# Mutating a nanobody against a DUF1885 protein

The starting design is a 118-residue nanobody (VHH), modelled against the strands and adjoining loops of a DUF1885 domain-containing protein from Pontibacillus yanchengensis. The structures here are computed rather than measured, and so is every call on whether a mutation strengthens, weakens or maintains binding.

Target sequence: MSESAYITLVDQSKHQTITLKEIEEILEMYQLICQKTGAQLGWDYHSSSFPYNVEEIQLENTSFLLLRGNNEKYSYILMGVQTNLSNEDKNCVIQITLPNGYTQGDKNKAIEFSKYITTQVEGELILFNKRKMYFYKR

Starting nanobody: QVQLQESGGGLVQAGGSLRLSCAASGSTSGIVEMGWYRQAPGKEREFVAAIFVDGSTNYADSVKGRFTISRDNAKNTVYLQMNSLKPEDTAVYYCAVLKLGPNTVDYWGQGTQVTVSS

In silico complex, binder last:
């Protein structure tokens, strides 16, 4: 069964909307930080910290980021921005999805990426285990 | 909406083979993954195999080397070839698809019974 984590942009968040390009930029910053950490520690930290190639995929009426694993330990992570079609409107939501064939490596990384992205957007995170976390300033 | 129709289940002796099929119909654009789960009585539904839109496959350890997933994109149909069947493979087998859209969601079939006698 696929699993999803949700990052909600709330009134207290840095911004109330986000694009896939902005999510890509956040992931690029994650990679730069991991490179710097690896260099300081003398470990090959960056090759294991982001084991994906990022692609933007356009399907018919929607687009999403595909994080394609670059070795046998990693398969796919999907990231999309929900368009709210209900009267509720307002909150932009980033949905991070583990496809049905996901690996434990994918799940561990998706948790890390979910927390990092939520920190950067100062949002509200619902993890795969349904735990809520808040990253906006109070 | 996506409708899923499974077929090919039945009763087979241990060591035998079965081929399951699942046809997807309705709003099938945006399907990025098709796969199979199974549920034995009193147990949780467990992953069996999946095939992603790029043709790559993943298998549960318990079925690797015995089961093969494949698909026919023209027919929006996924297949599970099950060889060297064991009594512990007895379960209801469910087809599932992952569809992208405003929300990414799974759709599920009704299930087909596979019974492996010893």
């Amino acid at each position: 069964m696929s699993e999803s984590a949700y990052i909600t942009l709330v009134d207290q968040s840095k911004h109330q909307t986000i694009t896939l390009k902005e999510i890509e930029e956040i992931l690029e910053m994650y990679q730069l930080i991991c490179q710097k950490t690896g260099a300081q520690l003398g470990w090959d930290y960056h090759s294991s910290s982001f084991p994906y190639n990022v692609e933007e995929i356009q399907l018919e009426n929607t687009s999403f980021l595909l994080l394609r694993g670059n070795n046998e330990k990693y398969s796919y992570i999907l990231m999309g921005v929900q368009t709210n079609l209900s009267n509720e409107d307002k909150n932009c939501v980033i949905q991070i999805t583990l496809p049905n064939g996901y690996t434990q490596g994918d799940k561990n990384k998706a948790i890390e990426f979910s927390k990092y992205i939520t920190t950067q957007v100062e949002g509200e995170l619902i993890l795969f285990n349904k735990r809520k976390m808040y990253f906006y300033k109070r | 909406q996506v409708q899923l129709q499974e077929s090919g289940g039945g009763l087979v002796q241990a060591g035998g083979s079965l081929r399951l099929s699942c046809a997807a119909s309705g709003s099938t654009s945006g399907i990025v993954e098709m796969g199979w789960y199974r549920q034995a009585p009193g147990k949780e539904r467990e992953f069996v195999a999946a095939i992603f839109v790029d043709g790559s496959t993943n298998y549960a350890d318990s079925v690797k080397g015995r089961f093969t997933i494949s698909r026919d994109n023209a027919k929006n149909t996924v297949y599970l070839q099950m060889n060297s069947l064991k009594p512990e493979d007895t379960a209801v087998y469910y087809c599932a698809v992952l569809k992208l859209g405003p929300n990414t969601v799974d759709y599920w079939g009704q299930g087909t019974q596979v019974t492996v006698s010893s």

Numbering runs sequentially along each chain, with no antibody scheme applied. The target's P99–N100–G101 loop sits among binder residues E33, Y37, F47, F52 and L98. On one side, CDR2 meets target L66, R68, S75 and Y76. On the other, CDR3 reaches target L59, F64, Q82, Q95 and T97, while binder D106 and W108 meet the target's N-terminus. Each design is compared with the parent sequence, meaning the best one so far.

## L98F

According to the structural model, L98F in CDR3 sharply decreases binding. The leucine rests against target P99, whereas the phenylalanine design cannot be placed reliably on the target. The ring may be too large for this spot, but there are no trustworthy new contacts to check that against. L98 stays.

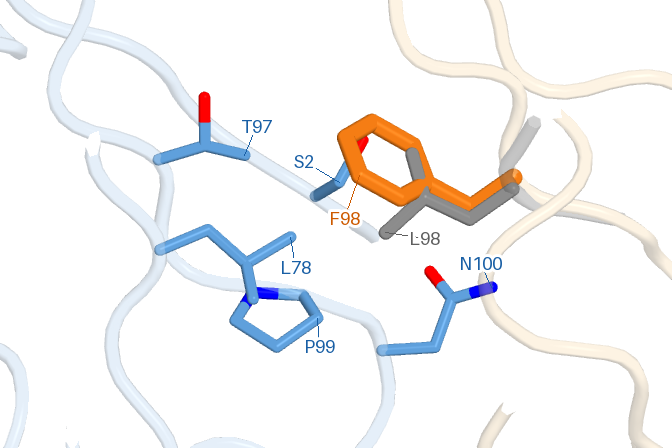
L98F near target S2, P99 and N100, with the old side chain in gray, the new one in orange and target residues in blue. These views use one predicted model apiece and draw its polar contacts as dashes; the text counts only contacts that most of the models share.

## E33Q

For predicted binding, E33Q in CDR1 is beneficial. The glutamate touches target P99 and hydrogen-bonds to N100 and the backbone of G101. Glutamine keeps only the N100 contacts, bonding to both its side chain and backbone. A neutral amide probably costs less to bury against this uncharged loop than a carboxylate does. E33Q enters the parent sequence.

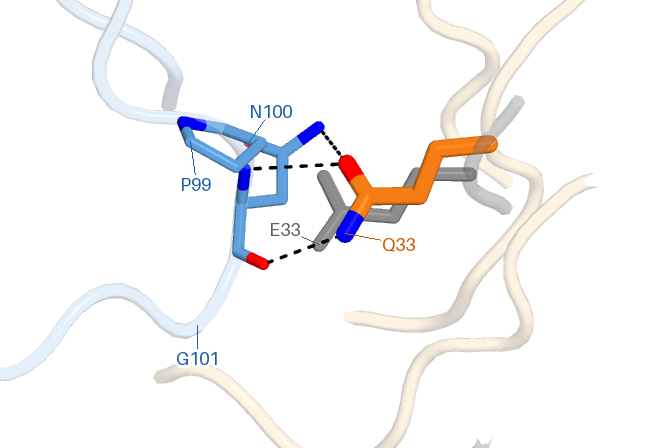
E33Q beside target P99, N100 and G101.

## F52N

The F52N variant is predicted to engage the target far less strongly than the parent sequence does. In CDR2, the phenylalanine lies against both target Y76 and P99, while asparagine reaches only Y76. A small polar group seems a poor substitute for a ring spanning these largely nonpolar surfaces, and F52 is retained.

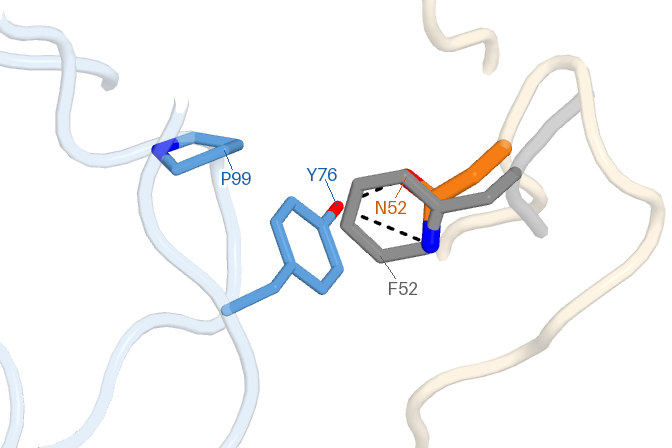
F52N with target Y76 and P99.

## L98I

With L98I, predicted binding goes down. Isoleucine keeps the leucine's contact with target P99 and adds S2 and N100, but binder D106 loses its hydrogen bond to target N100. Branching closer to the backbone may crowd the neighbouring polar groups, so touching more of the target need not help. The parent sequence keeps leucine.

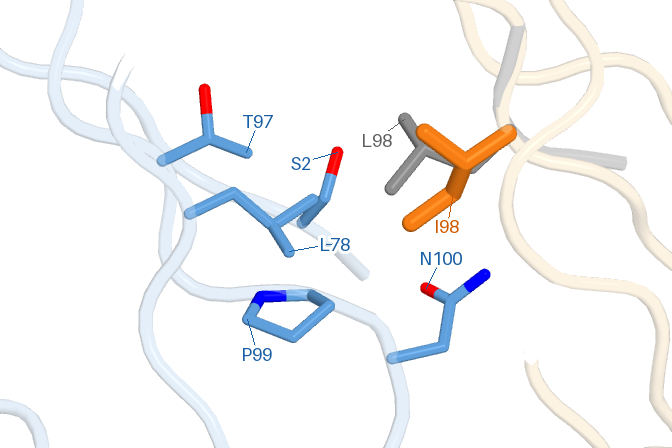
L98I among target S2, T97, P99 and N100.

## T104P

In the model, T104P in CDR3 increases binding. Threonine hydrogen-bonds to target Q95 through its backbone and side chain. Proline gives up those bonds and nestles against target Y6 and Q95. CDR2 gains too: binder F52 now touches target L66 and L78, and the backbone of binder T57 bonds to target Y76. Proline may restrain CDR3 in a shape that seats the whole nanobody better. It is carried forward with E33Q.

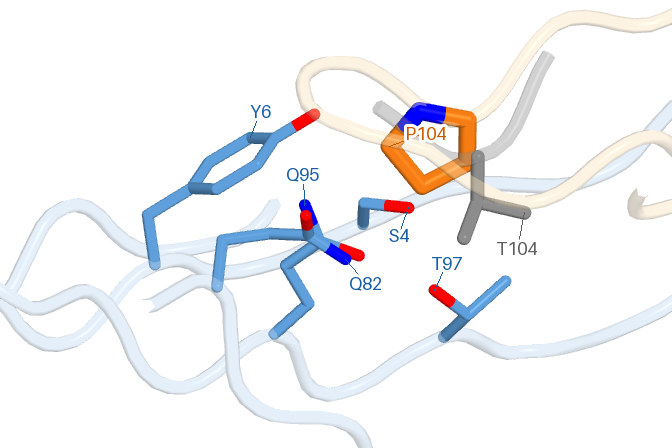
T104P with target Y6, Q95 and T97.

## G30M

For computed binding, G30M is inconsequential. This CDR1 glycine only grazes target L59, while methionine lies against L59 and T62. The added contact may be offset by the cost of ordering a long, flexible side chain. The mutation is not kept.

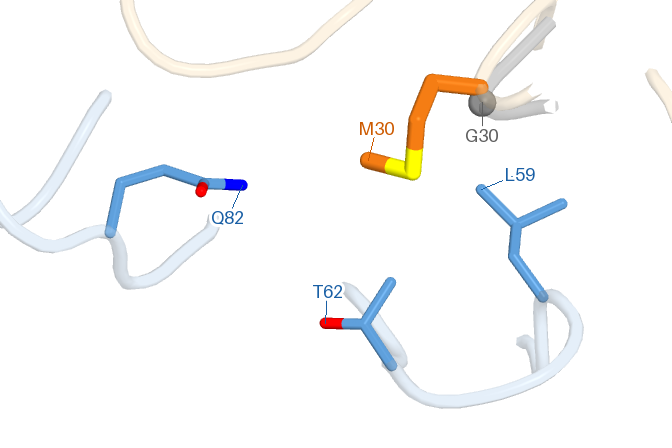
G30M near target L59, T62 and Q82.

## F52Y

The F52Y design is expected to bind less strongly than the parent sequence. Phenylalanine now contacts target L66, Y76, L78 and P99, and tyrosine keeps all but L78. Its hydroxyl probably fits this hydrophobic patch poorly, consistent with the result for polar asparagine. F52 stays.

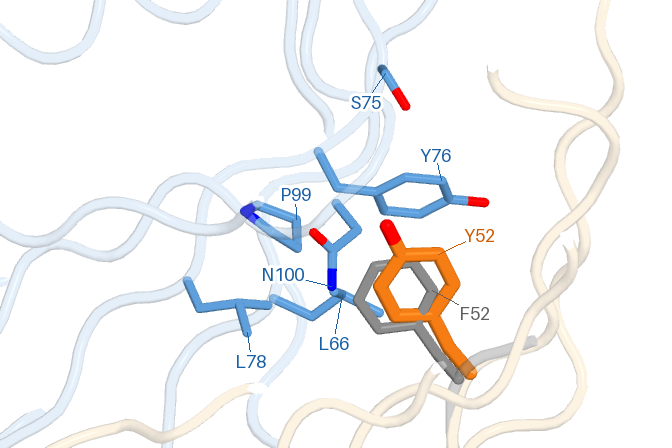
F52Y among target L66, Y76, L78 and P99.

## S56T

With S56T in CDR2, modelled binding drops. Serine sits against target Y76, and threonine keeps that contact while also touching and hydrogen-bonding to target R68. These contacts do not explain the loss. The parent sequence retains serine.

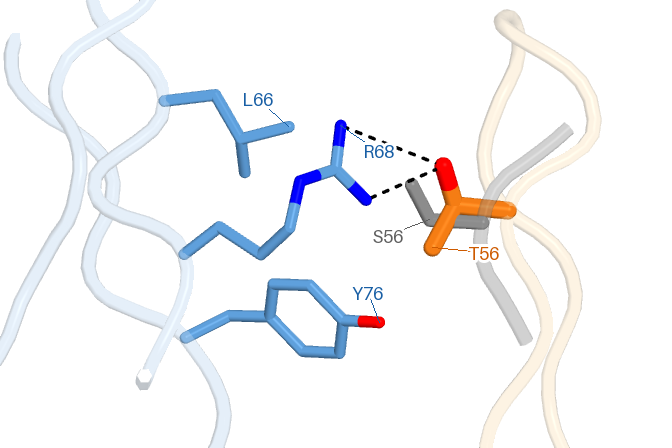
S56T beside target L66, R68 and Y76.

## S56L

According to the model, S56L leaves binding essentially unaffected. Like threonine, leucine adds target R68 to the existing Y76 contact. Since the larger residue is tolerated, size alone is unlikely to be threonine's problem, though branching next to the backbone might be. S56L is not adopted.

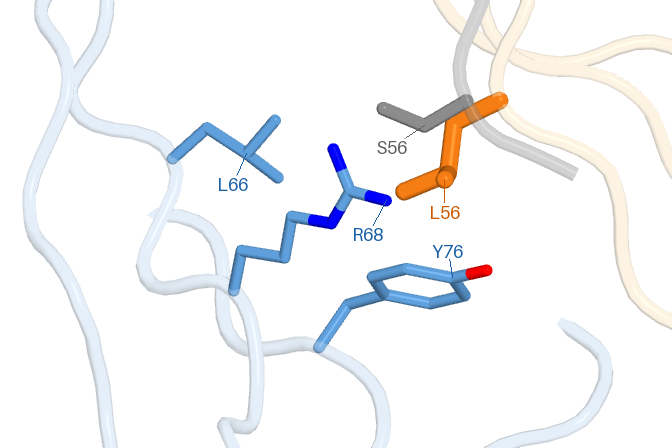
S56L beside target L66, R68 and Y76.

## D106Y

D106Y in CDR3 is very harmful to predicted binding. Aspartate hydrogen-bonds to the backbone and side chain of target S2 and to target N100, linking the N-terminus to the central loop. Tyrosine yields no dependable binding arrangement, perhaps because its ring cannot fit this polar junction. D106 stays.

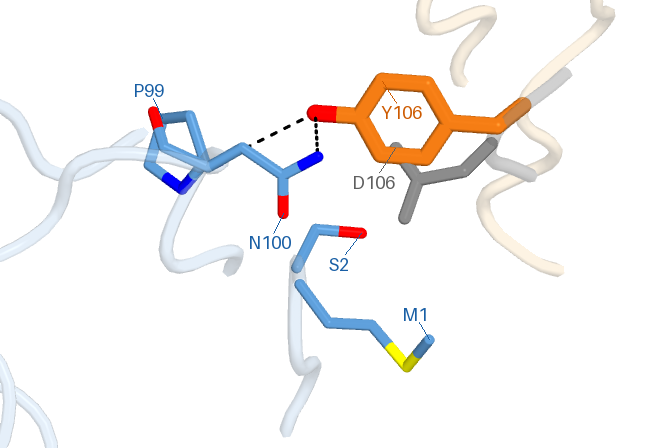
D106Y with target M1, S2, P99 and N100.

## A50H

The A50H variant is modelled as engaging the target much less strongly than the parent sequence. This CDR2 alanine hardly reaches target N100, whereas histidine bonds to its backbone, and binder S56 gains a bond to target Y76. However, binder Q33 loses a hydrogen bond to target N100, binder Y37 loses its bond to the target M1 backbone, and binder F47 loses contact with N100. Histidine appears to intrude on the space the target loop needs, and it is discarded.

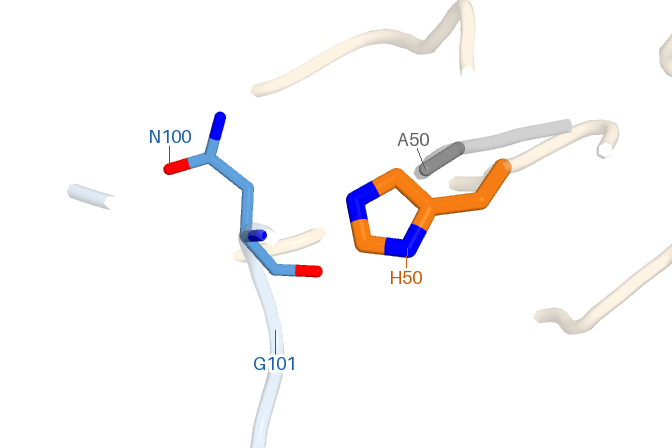
A50H next to target N100 and G101.

## S29H

With S29H, predicted binding stays put. The CDR1 serine only brushes target E60 and N61, and histidine only brushes E60. This position seems too peripheral for the swap to matter, and serine remains.

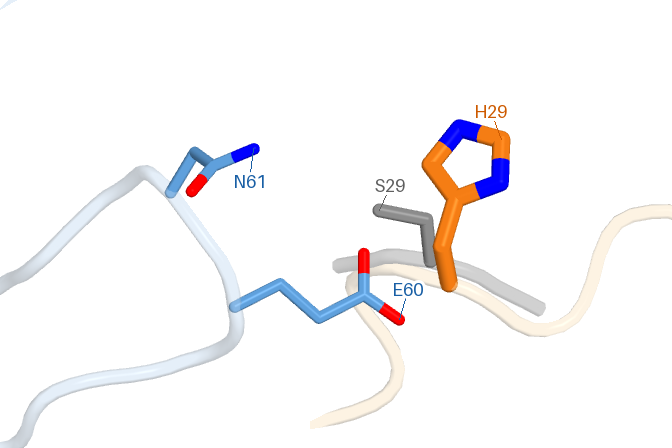
S29H near target E60 and N61.

## P104L

The structural model has P104L decreasing binding sharply. Leucine touches target Q95 and T97 but gives up proline's contact with Y6. Binder S56 gains a bond to target Y76, yet the CDR2 gains that came with proline vanish: F52 leaves target L66 and L78, and the T57 backbone releases target Y76. That reversal suggests proline contributes through its shape rather than hydrophobicity alone. P104 stays.

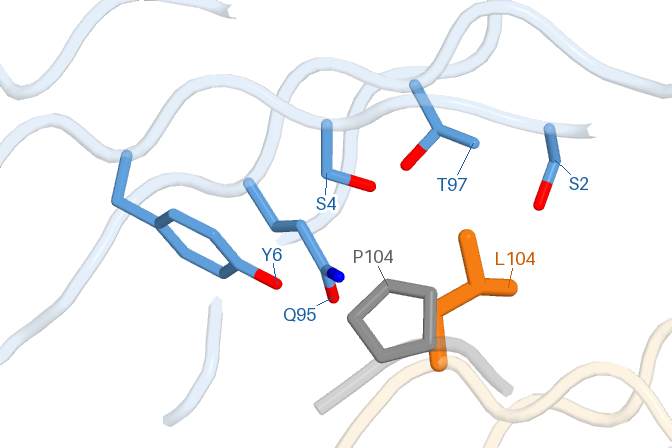
P104L with target Y6, Q95 and T97.

## L98A

For predicted binding, L98A is severely damaging. In the current parent sequence, leucine fits against target S2 and P99, and with alanine the model finds no convincing placement. Alanine probably leaves a gap. Together with phenylalanine and isoleucine, this points to a site sensitive to both size and shape, so leucine remains.

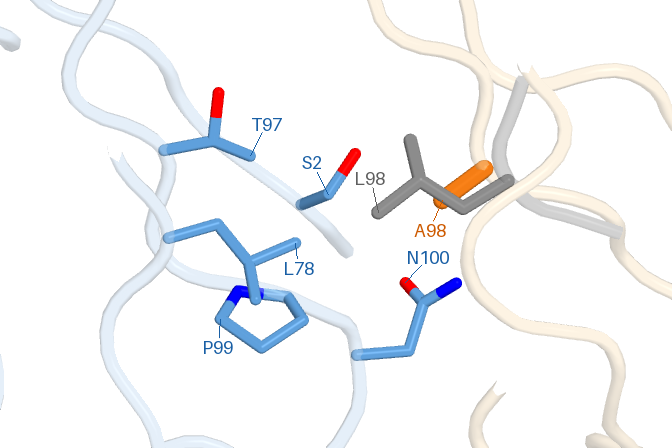
L98A among target S2, L78, P99 and N100.

## D54N

The D54N design is predicted to engage the target more strongly than the parent sequence. This CDR2 aspartate touches target I57 and forms a salt bridge with R68, but it also sits near the negatively charged target E55. Asparagine keeps the I57 contact and sheds both charge interactions, while binder N58 gains a hydrogen bond to the target N100 backbone. Relief of repulsion, along with that bond, plausibly outweighs the lost salt bridge. D54N joins E33Q/T104P.

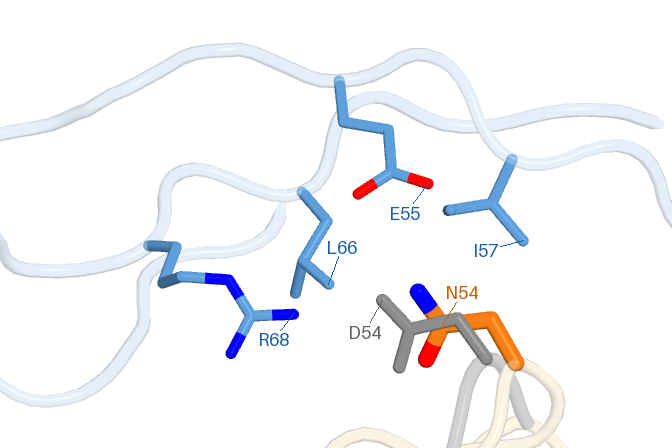
D54N with target E55, I57 and R68.

## D106N

With D106N, computed binding holds steady. Asparagine keeps a hydrogen bond to target N100 but loses the aspartate's contacts with target S2. Set beside the tyrosine result, this suggests that a compact polar group matters more here than charge or the S2 bonds. The mutation is not carried forward.

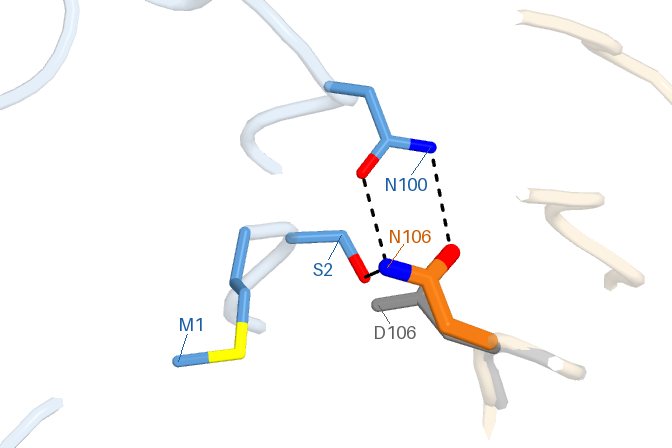
D106N with target M1, S2 and N100.

## P102L

In the model, P102L in CDR3 leaves binding about the same. Both residues hydrogen-bond to target Q95 through the backbone, which may be why the side chain makes little difference. P102 stays.

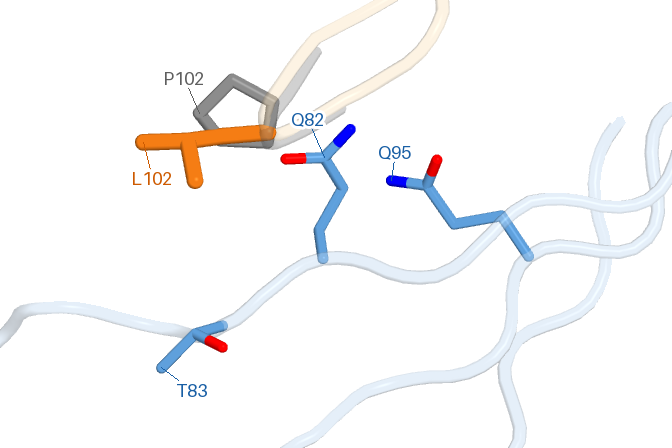
P102L near target Q82, T83 and Q95.

## I31V

I31V in CDR1 makes no real difference to predicted binding. Isoleucine and valine both make only glancing contact with target L59, so trimming the side chain probably removes little from the interface. I31 is retained.

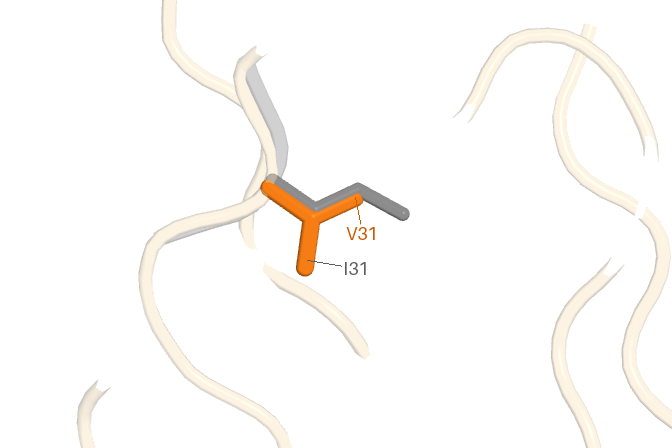
I31V, with no target residue close enough to be drawn.

## The resulting design: E33Q/D54N/T104P

The best design overall is E33Q/D54N/T104P. It is predicted to bind far better than the starting nanobody, and its interface is modelled with confidence.

Final sequence: QVQLQESGGGLVQAGGSLRLSCAASGSTSGIVQMGWYRQAPGKEREFVAAIFVNGSTNYADSVKGRFTISRDNAKNTVYLQMNSLKPEDTAVYYCAVLKLGPNPVDYWGQGTQVTVSS

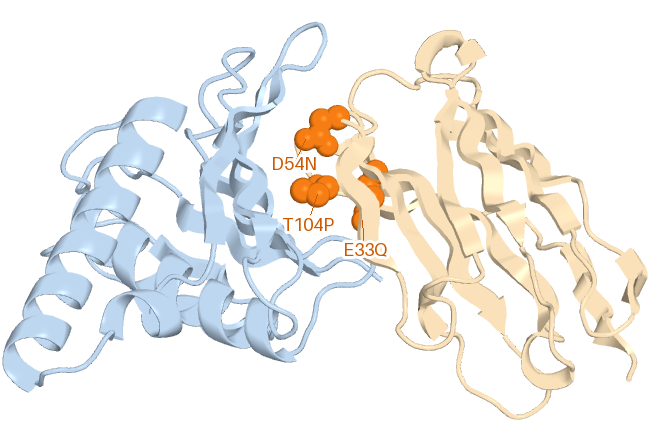
The final complex, with the target in pale blue, the binder in pale orange and the E33Q/D54N/T104P side chains as orange spheres.

## What this target wants from a binder

The predictions favor a close, uncrowded fit around the target's P99–N100–G101 loop. On the binder, that means neutral glutamine at 33, a small residue such as alanine at 50, leucine at 98, and a compact polar aspartate or asparagine at 106. Framework residues Y37 and F47 also line this site, although neither has been varied.

Against the target's strands, the models prefer phenylalanine at binder position 52 for the patch formed by target L66, Y76, L78 and P99. They also favor neutral asparagine at 54, near target E55, and proline at 104, against target Y6 and Q95. The mutations tried at binder positions 29, 30, 31 and 102 make little predicted difference, and position 56 accepts serine or leucine better than threonine.

The predictions argue against bulky rings at 50, 98 and 106, a shorter or differently branched side chain at 98, added polarity at 52, and giving up the proline at 104. An extra contact is not enough by itself: the favored designs preserve the hydrogen bonds to target N100 while keeping the neighbouring hydrophobic patch covered.